# Fitting a nanobody to a DUF982 protein

A tryptophan sits on a helix near the start of our target, a DUF982 domain-containing protein from the Sinorhizobium/Ensifer group. The site it belongs to mixes charged and nonpolar side chains.

Target: MAEDRWEREERHGRDIEKAGGKQPAPWNESVVICLPDAHHHLLVGSASQAAAVLQNNWTGSKSDPAYQAALTACLEAVNGDLPGYMARLAFEKVARDAGVLR

Starting nanobody: QVQLVESGGGLVQPGGSLRLSCVASGFTFEYTPGLVMGWFRQAPGKEREGLSRILPFPPDRTSYSDSVKGRFTISRDNAKNTVYLQMNSLKPEDTAVYYCARGRYRLGRRVEWDYWGQGTQVTVSS

In silico complex, binder last:
């Protein structure tokens, strides 16, 4: 029997490719942030780079649900389990909530 | 703990309308990456049937089964942590228990529906 319509739409309209292993999960447009005490903008162009920023350079609250959601989404995108654009939106949201989004 | 509670079911005449609500607790729509919310139904003696689902990205992409397309509309309100099913032009064939479900979207895989509500009865009869 044919599969459900929404399963077909999911395959055709959502994701083009899932690769084995970890991926940078690049974004078509960078998210621009300015961290506290930085005097320049940082262009974050991938889920991999965003995860690194969240893990290594983040000055906002790490107990914030937006932070936890963004880190999880970025790591899942790097693993090829989540589309990159979902990770980008989650990162953009935590950056906005922390007041560092430019 | 995740809970989904449906409401808004009842008895309605053919051609009528109902709006179902599903209030979620134990997680928030806004902070759950890859969240999918969906509506299903099961009539006596039949397998459960998927009706509609709503994805968070792009903002609120929706899809519908052919049996309800054009008559049913799924939507959500993140502030209330609630998903809705507006059902118009109801037919006796729509009589069923309606279930809200939560799933996780994963690349290259079917949505995995991991939590279900207890259901709300919809009966369409003269």
């Amino acid at each position: 029997m044919a599969e459900d319509r929404w399963e077909r739409e999911e395959r055709h309209g959502r994701d083009i490719e899932k690769a084995g292993g970890k991926q940078p999960a690049p974004w078509n447009e960078s998210v621009v942030i300015c961290l506290p005490d930085a005097h320049h903008h940082l262009l974050v162009g991938s889920a991999s780079q965003a995860a690194a920023v969240l893990q290594n350079n983040w000055t906002g609250s790490k107990s914030d649900p937006a932070y936890q959601a963004a880190l999880t989404a970025c790591l899942e995108a790097v693993n090829g389990d989540l589309p990159g654009y979902m990770a980008r939106l989650a990162f953009e949201k935590v950056a906005r909530d922390a007041g560092v989004l430019r | 703990q995740v809970q989904l509670v449906e409401s808004g079911g009842g008895l309605v005449q053919p051609g009528g309308s109902l709006r179902l609500s599903c209030v979620a607790s134990g997680f928030t729509f806004e902070y759950t990456p890859g969240l999918v919310m969906g509506w299903f139904r099961q009539a006596p003696g039949k397998e459960r049937e998927g009706l509609s689902r709503i994805l968070p990205f792009p903002p609120d992409r929706t899809s519908y089964s052919d049996s309800v397309k054009g008559r049913f509309t799924i939507s959500r309100d993140n502030a209330k942590n609630t998903v809705y099913l507006q059902m118009n032009s109801l037919k006796p064939e729509d009589t069923a228990v309606y279930y809200c479900a939560r799933g996780r979207y994963r690349l290259g895989r079917r949505v995995e529906w991991d939590y279900w509500g207890q259901g709300t009865q919809v009966t369409v009869s003269s």

Structures and binding outcomes alike come from predicted interfaces, with nothing measured. Numbering runs sequentially along each chain, without an antibody scheme. Replacements are always in the nanobody, and the residues they touch are the target's. Each round is compared with the working design, the best so far, which changes only after a gain.

## Round 1

We begin with G34D, L55D and L107F. Gly34 grazes Leu82 and Met86, and Leu55 has no steady partner. Leu107 meets Asp15, Leu82 and Pro83 and shares a backbone hydrogen bond with Asp81.

The variant comes out behind in the prediction. Its placement is uncertain, though added carboxylates may suit this acid-rich site poorly.

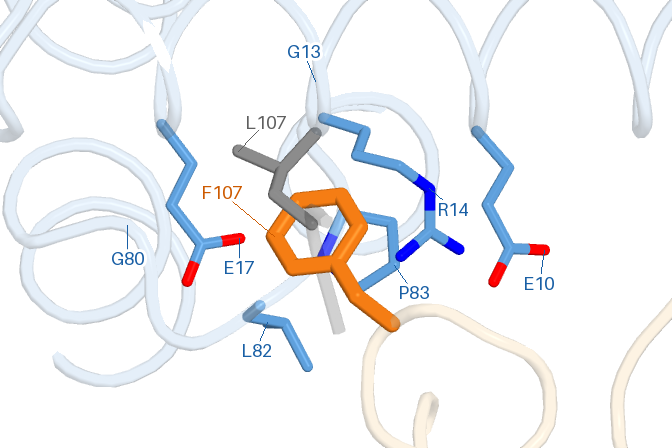
L107F, with the old side chain gray, the new one orange, and target residues including Leu82 and Pro83 blue. The close-ups each come from a single predicted structure, whose polar contacts are dashed; a bond that most other predictions lack is treated as absent in the text.

## Round 2

Next come E30S, Y31S and V111G. Glu30 forms a salt bridge with Lys93, Tyr31 rests against Pro65, Ala66 and Lys93, and Val111 brushes Glu10.

This is a predicted loss, with no reliable pose. The serines plausibly sacrifice both charge pairing and packing.

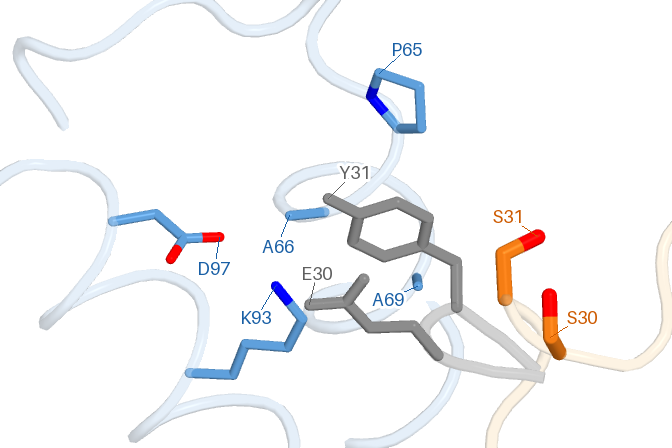
Y31S and E30S near target Pro65, Ala66 and Lys93.

## Round 3

Consider P58V and Y105F. Pro58 just reaches Tyr85, while Tyr105 lies against Pro83 and Met86.

The pair comes out far ahead in the prediction and enters the working design. In a shifted pose, Val58 engages Tyr85 and Met86, and Phe105 adds Glu10, although nanobody Arg53 loses its salt bridge. Better nonpolar packing may explain the gain, but neither replacement is isolated.

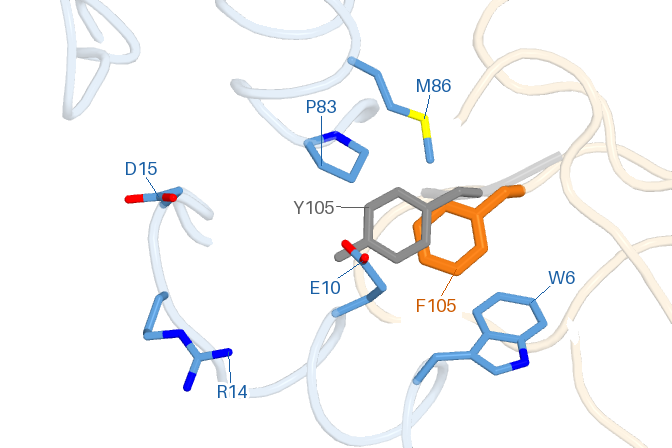
Y105F near target Glu10, Pro83 and Met86.

## Round 4

Now take R53M, L107I and V111I. Arg53 touches Trp6, Leu107 lines the Asp81–Pro83 loop, and Val111 skims Glu7.

We get a predicted gain, and all three carry forward. The pose moves again: Met53 contacts Trp6, Glu9 and Glu10, Ile107 keeps the loop and adds Glu17, and Ile111 hydrogen-bonds to Glu10, backbone to backbone. Together they probably seat the nanobody more snugly.

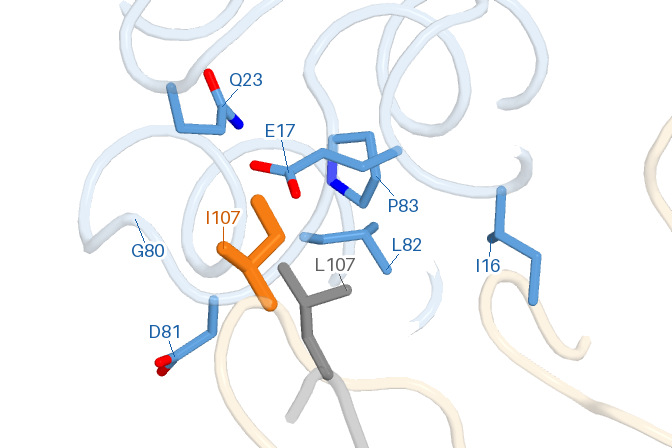
L107I near target Glu17, Asp81, Leu82 and Pro83.

## Round 5

Here we have G34L, F57M and I107W. Gly34 lies near Leu82 and Met86, Phe57 covers Leu89 and Ala90, and Ile107 holds Glu17 and the Asp81 loop.

The predicted loss is large. No dependable pose emerges, so crowding at 34 or 107 is only a guess.

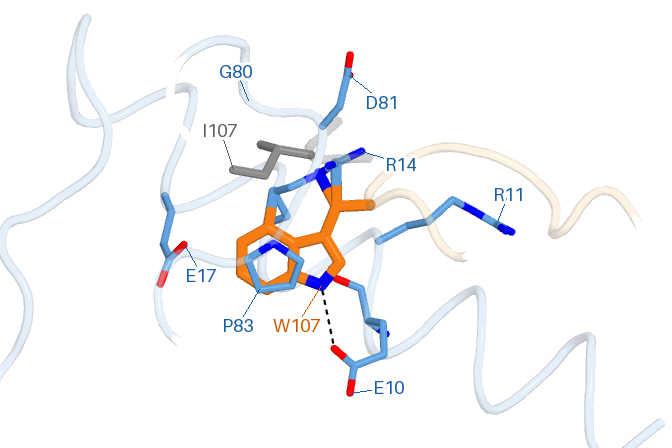
I107W near target Glu17, Asp81 and Pro83.

## Round 6

Y31E, F57R and F105M replace three rings. Tyr31 touches Pro65, Ala66 and Lys93; Phe57 touches Leu89 and Ala90; Phe105 now meets Gly13, Ile16, Glu17 and Pro83.

The prediction puts this far behind. Lost aromatic packing is a plausible cause, but the placement is too uncertain to tell.

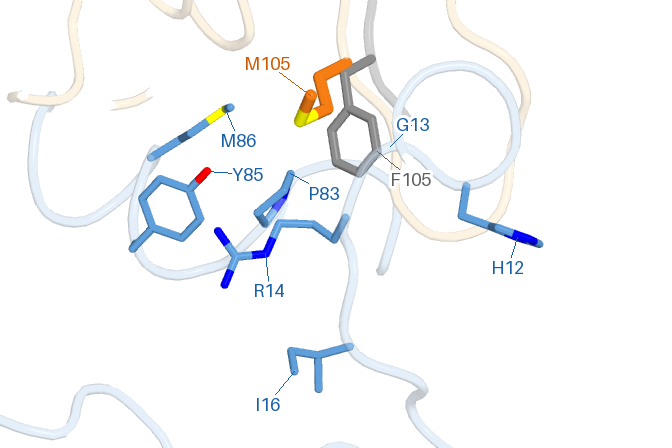
F105M near target Gly13, Ile16 and Pro83.

## Round 7

R106K, R109Y and R110F all fall in CDR3. Arg106 and Arg109 graze Asp81 and Arg11, respectively, while Arg110 lies against Arg11 and salt-bridges Glu10.

A large predicted loss follows. The pose shifts, with Lys106 still grazing Asp81, Tyr109 lacking a steady partner and Phe110 meeting Glu7. The missing salt bridge may matter.

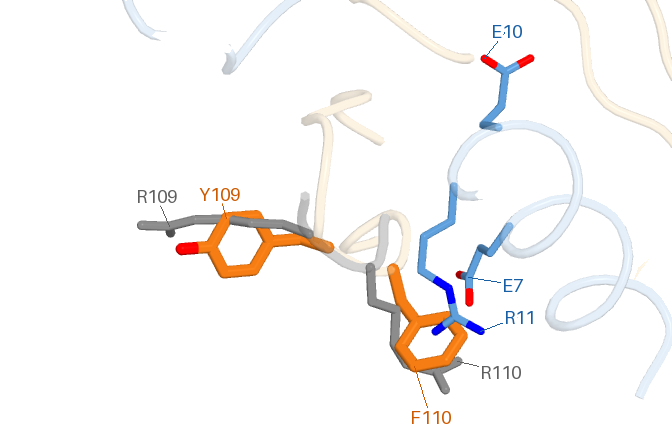
R110F and R109Y near target Glu7, Glu10 and Arg11.

## Round 8

G34K adds a side chain beside Leu82 and Met86, and R110E reverses the charge paired with Glu10.

This variant lands far behind in the prediction. Lys34 forms a salt bridge with Glu76, but nanobody Arg104 loses its own there, and Glu110 merely brushes Glu7. The new bridge apparently cannot repay those given up.

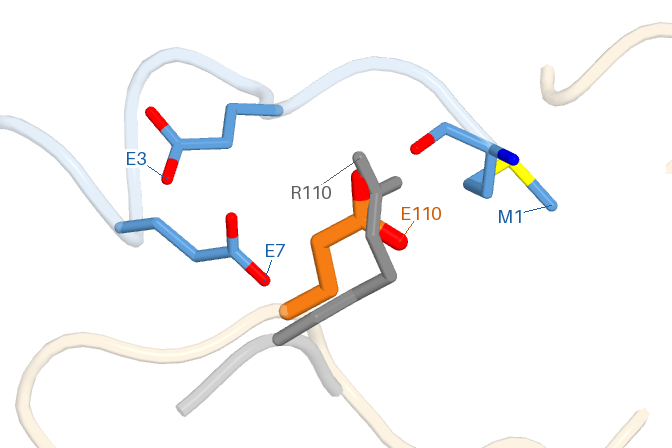
R110E near target Glu3 and Glu7, with the old binder laid onto the new pose.

## Round 9

F105Y and I107Y alter the ring against Gly13, Ile16, Glu17 and Pro83, and the isoleucine along the Asp81 loop.

The result is a predicted loss. Tyr105 trades Ile16 and Glu17 for Arg14 and Met86. Tyr107 keeps the backbone bond but loses its packing, suggesting that a ring fits poorly here.

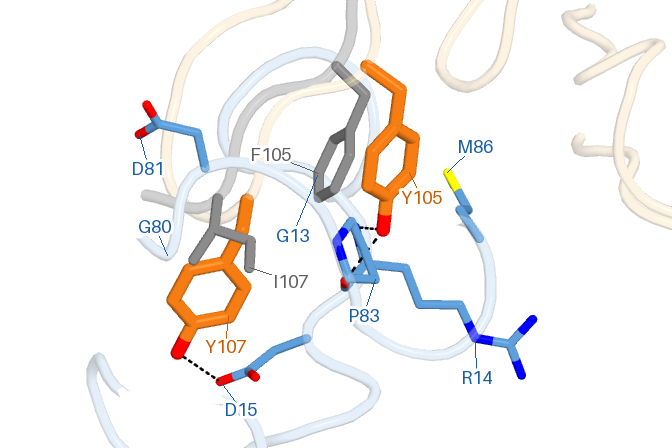
F105Y and I107Y near target Arg14, Asp81 and Pro83.

## Round 10

We turn to E30L, Y31L and F105Y. Glu30 and Tyr31 share Lys93, and Phe105's partners include Ile16 and Glu17.

The predicted loss is a large one. Leu30 touches Lys93 without a salt bridge, Leu31 retains only Pro65 and Ala66, and Tyr105 again moves toward Arg14. A weaker hold on Lys93 probably contributes.

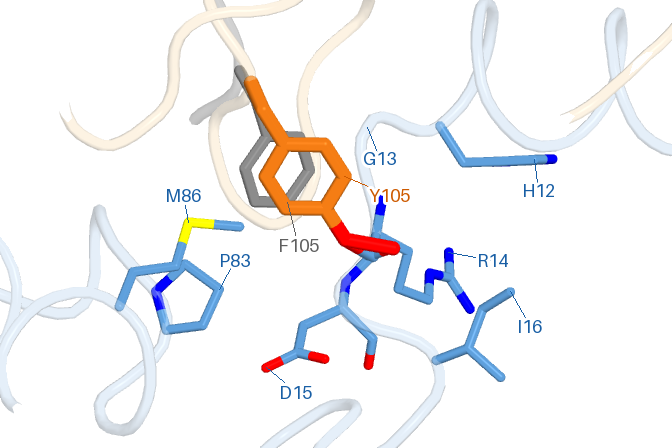
F105Y near target Gly13, Arg14, Pro83 and Met86.

## Round 11

F105Y now accompanies I107F. Both outgoing residues touch Glu17 and Pro83.

In the prediction, the pair falls behind. Neither newcomer holds Glu17, and Phe107 turns toward Lys18 and Gly21 while keeping its backbone bond. With no hydroxyl at 107 this time, shape looks like a possible problem.

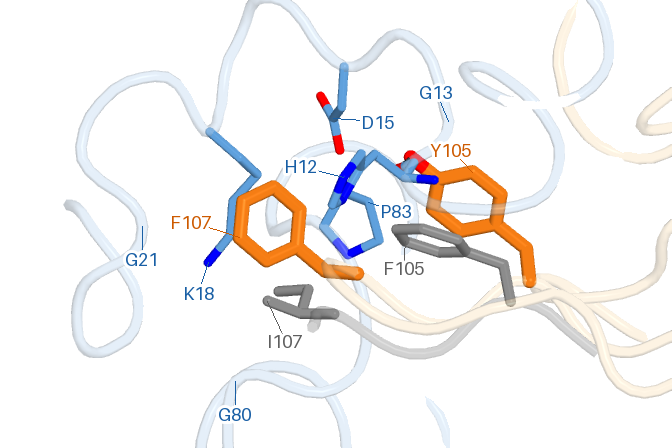
I107F and F105Y near target Lys18, Gly21 and Pro83.

## Round 12

With R106N and R110E, we change one arginine that skims Asp81 and another that pairs with Glu10.

That brings a predicted loss. The nanobody shifts, Asn106 finds no lasting contact, and Glu110 sits near Glu7, where like charges presumably repel.

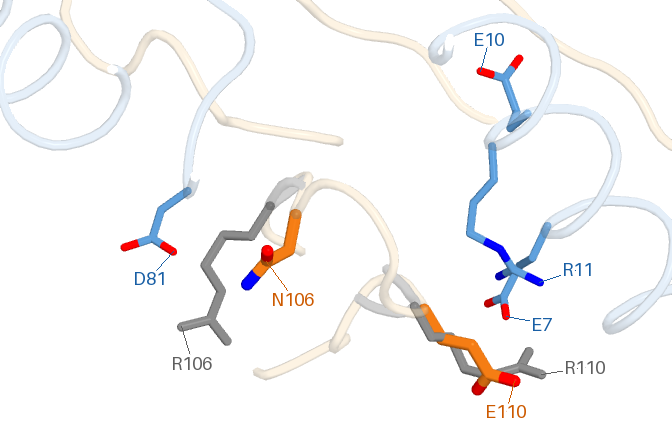
R110E and R106N near target Glu7, Glu10 and Asp81.

## Round 13

M53R and L55S act in CDR2, where Met53 meets Trp6, Glu9 and Glu10, and Leu55 now touches Ile16.

They come out far behind in the prediction. Arg53 salt-bridges Glu10, yet the pose moves, Ser55 leaves Ile16, and nanobody Phe40 leaves Trp6. Lost packing seems to outweigh the charge pairing.

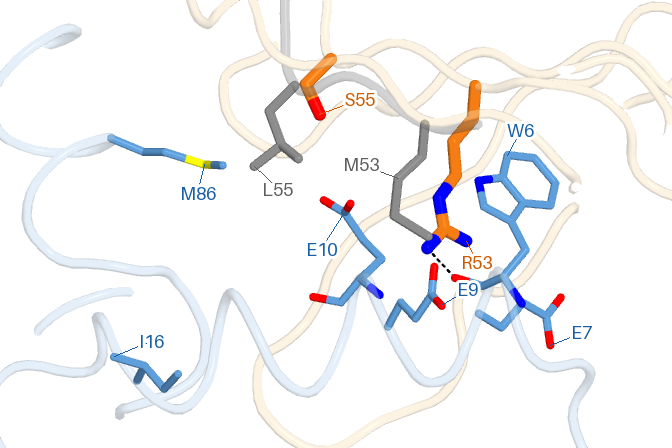
M53R and L55S near target Trp6, Glu10 and Ile16.

## Round 14

Take P33W, L55S and F105I. Pro33 touches Ala73, while Leu55 and Phe105 share Ile16.

We see a large predicted loss. Trp33 spreads from Ala69 and Ala73 to Leu89, Ala90 and Lys93, perhaps displacing nanobody Phe57, which loses Leu89 and Ala90 as the pose shifts. Ser55 has no steady partner, and Ile105 keeps only Pro83.

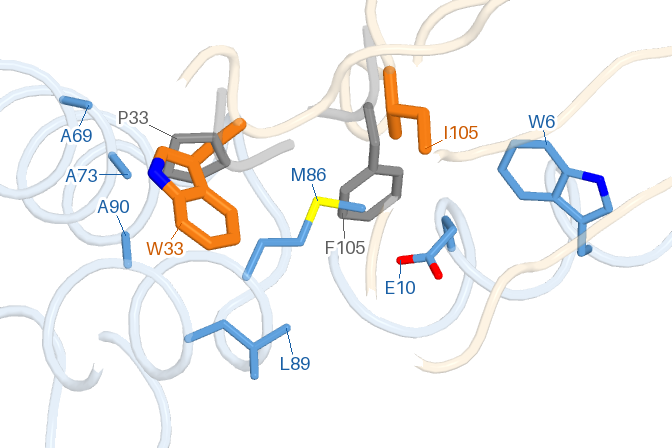
F105I and P33W near target Ala73, Met86 and Leu89.

## Round 15

F57I and R106N replace the ring over Leu89 and Ala90 and the arginine grazing Asp81.

The variant trails far behind in the prediction. Ile57 scarcely reaches Leu89, and Asn106 brushes Arg14. Losing the ring is the likelier cause, though it is not tested alone.

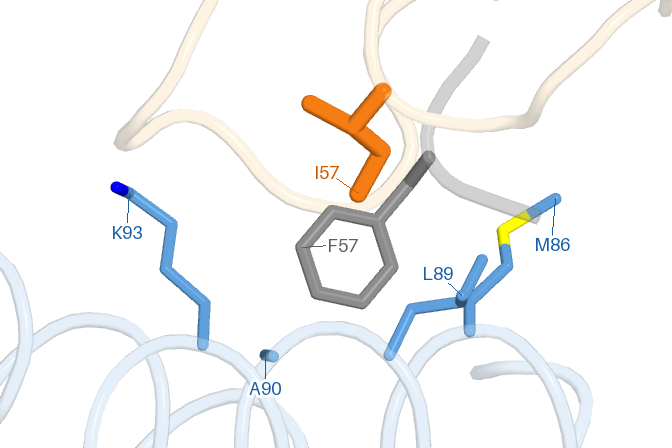
F57I near target Leu89 and Ala90.

## Round 16

Consider P33I, M53W and R61V. Pro33 meets Ala73, Met53 lies along Trp6, Glu9 and Glu10, and Arg61 hydrogen-bonds to the Asp15 backbone.

The outcome is a predicted loss. Ile33 adds Ala69, Met86 and Ala90, but in a shifted pose Trp53 moves to Ile16 and Val61 to Ala19. The surrendered contacts may be worth more than the new ones.

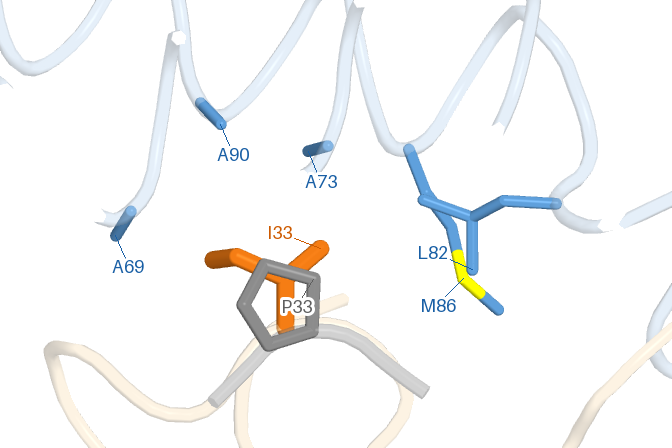
P33I near target Ala69, Ala73, Met86 and Ala90.

## What the predictions favor

The best design comes from round 4. It carries R53M, P58V, Y105F, L107I and V111I, and is predicted to be far ahead of the start, with a confidently modelled interface.

Final nanobody: QVQLVESGGGLVQPGGSLRLSCVASGFTFEYTPGLVMGWFRQAPGKEREGLSMILPFVPDRTSYSDSVKGRFTISRDNAKNTVYLQMNSLKPEDTAVYYCARGRFRIGRRIEWDYWGQGTQVTVSS

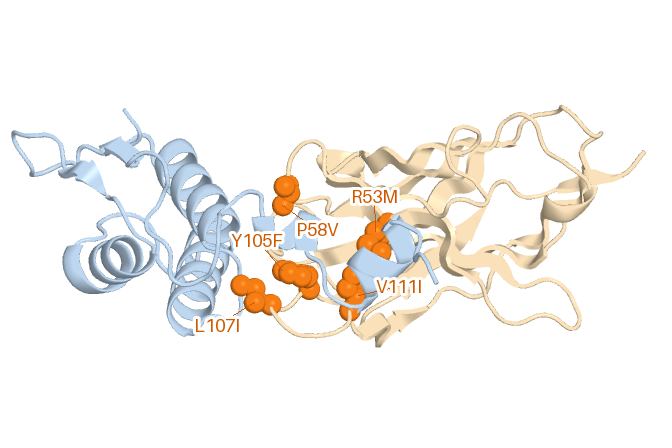
The final complex, with the target pale blue, the nanobody pale orange, and side chains that differ from the start as orange spheres.

Because replacements always come in groups, individual preferences are inferences. The predictions favor nonpolar packing: Met53 and Phe40 on target Trp6, Leu55 on Ile16, Phe57 on Leu89 and Ala90, and Val58 on Tyr85 and Met86. In CDR3 they favor phenylalanine at 105 and isoleucines at 107 and 111, whose backbones bond to target Asp81 and Glu10, respectively.

Around that packing, they favor Glu30 and Tyr31 against target Lys93, Arg104 against Glu76, and Arg110 against Glu10. They argue against rings at 107, tyrosine at 105, serine at 55, glutamate at 110, enlarging Gly34, and removing the rings at 31, 57 or 105.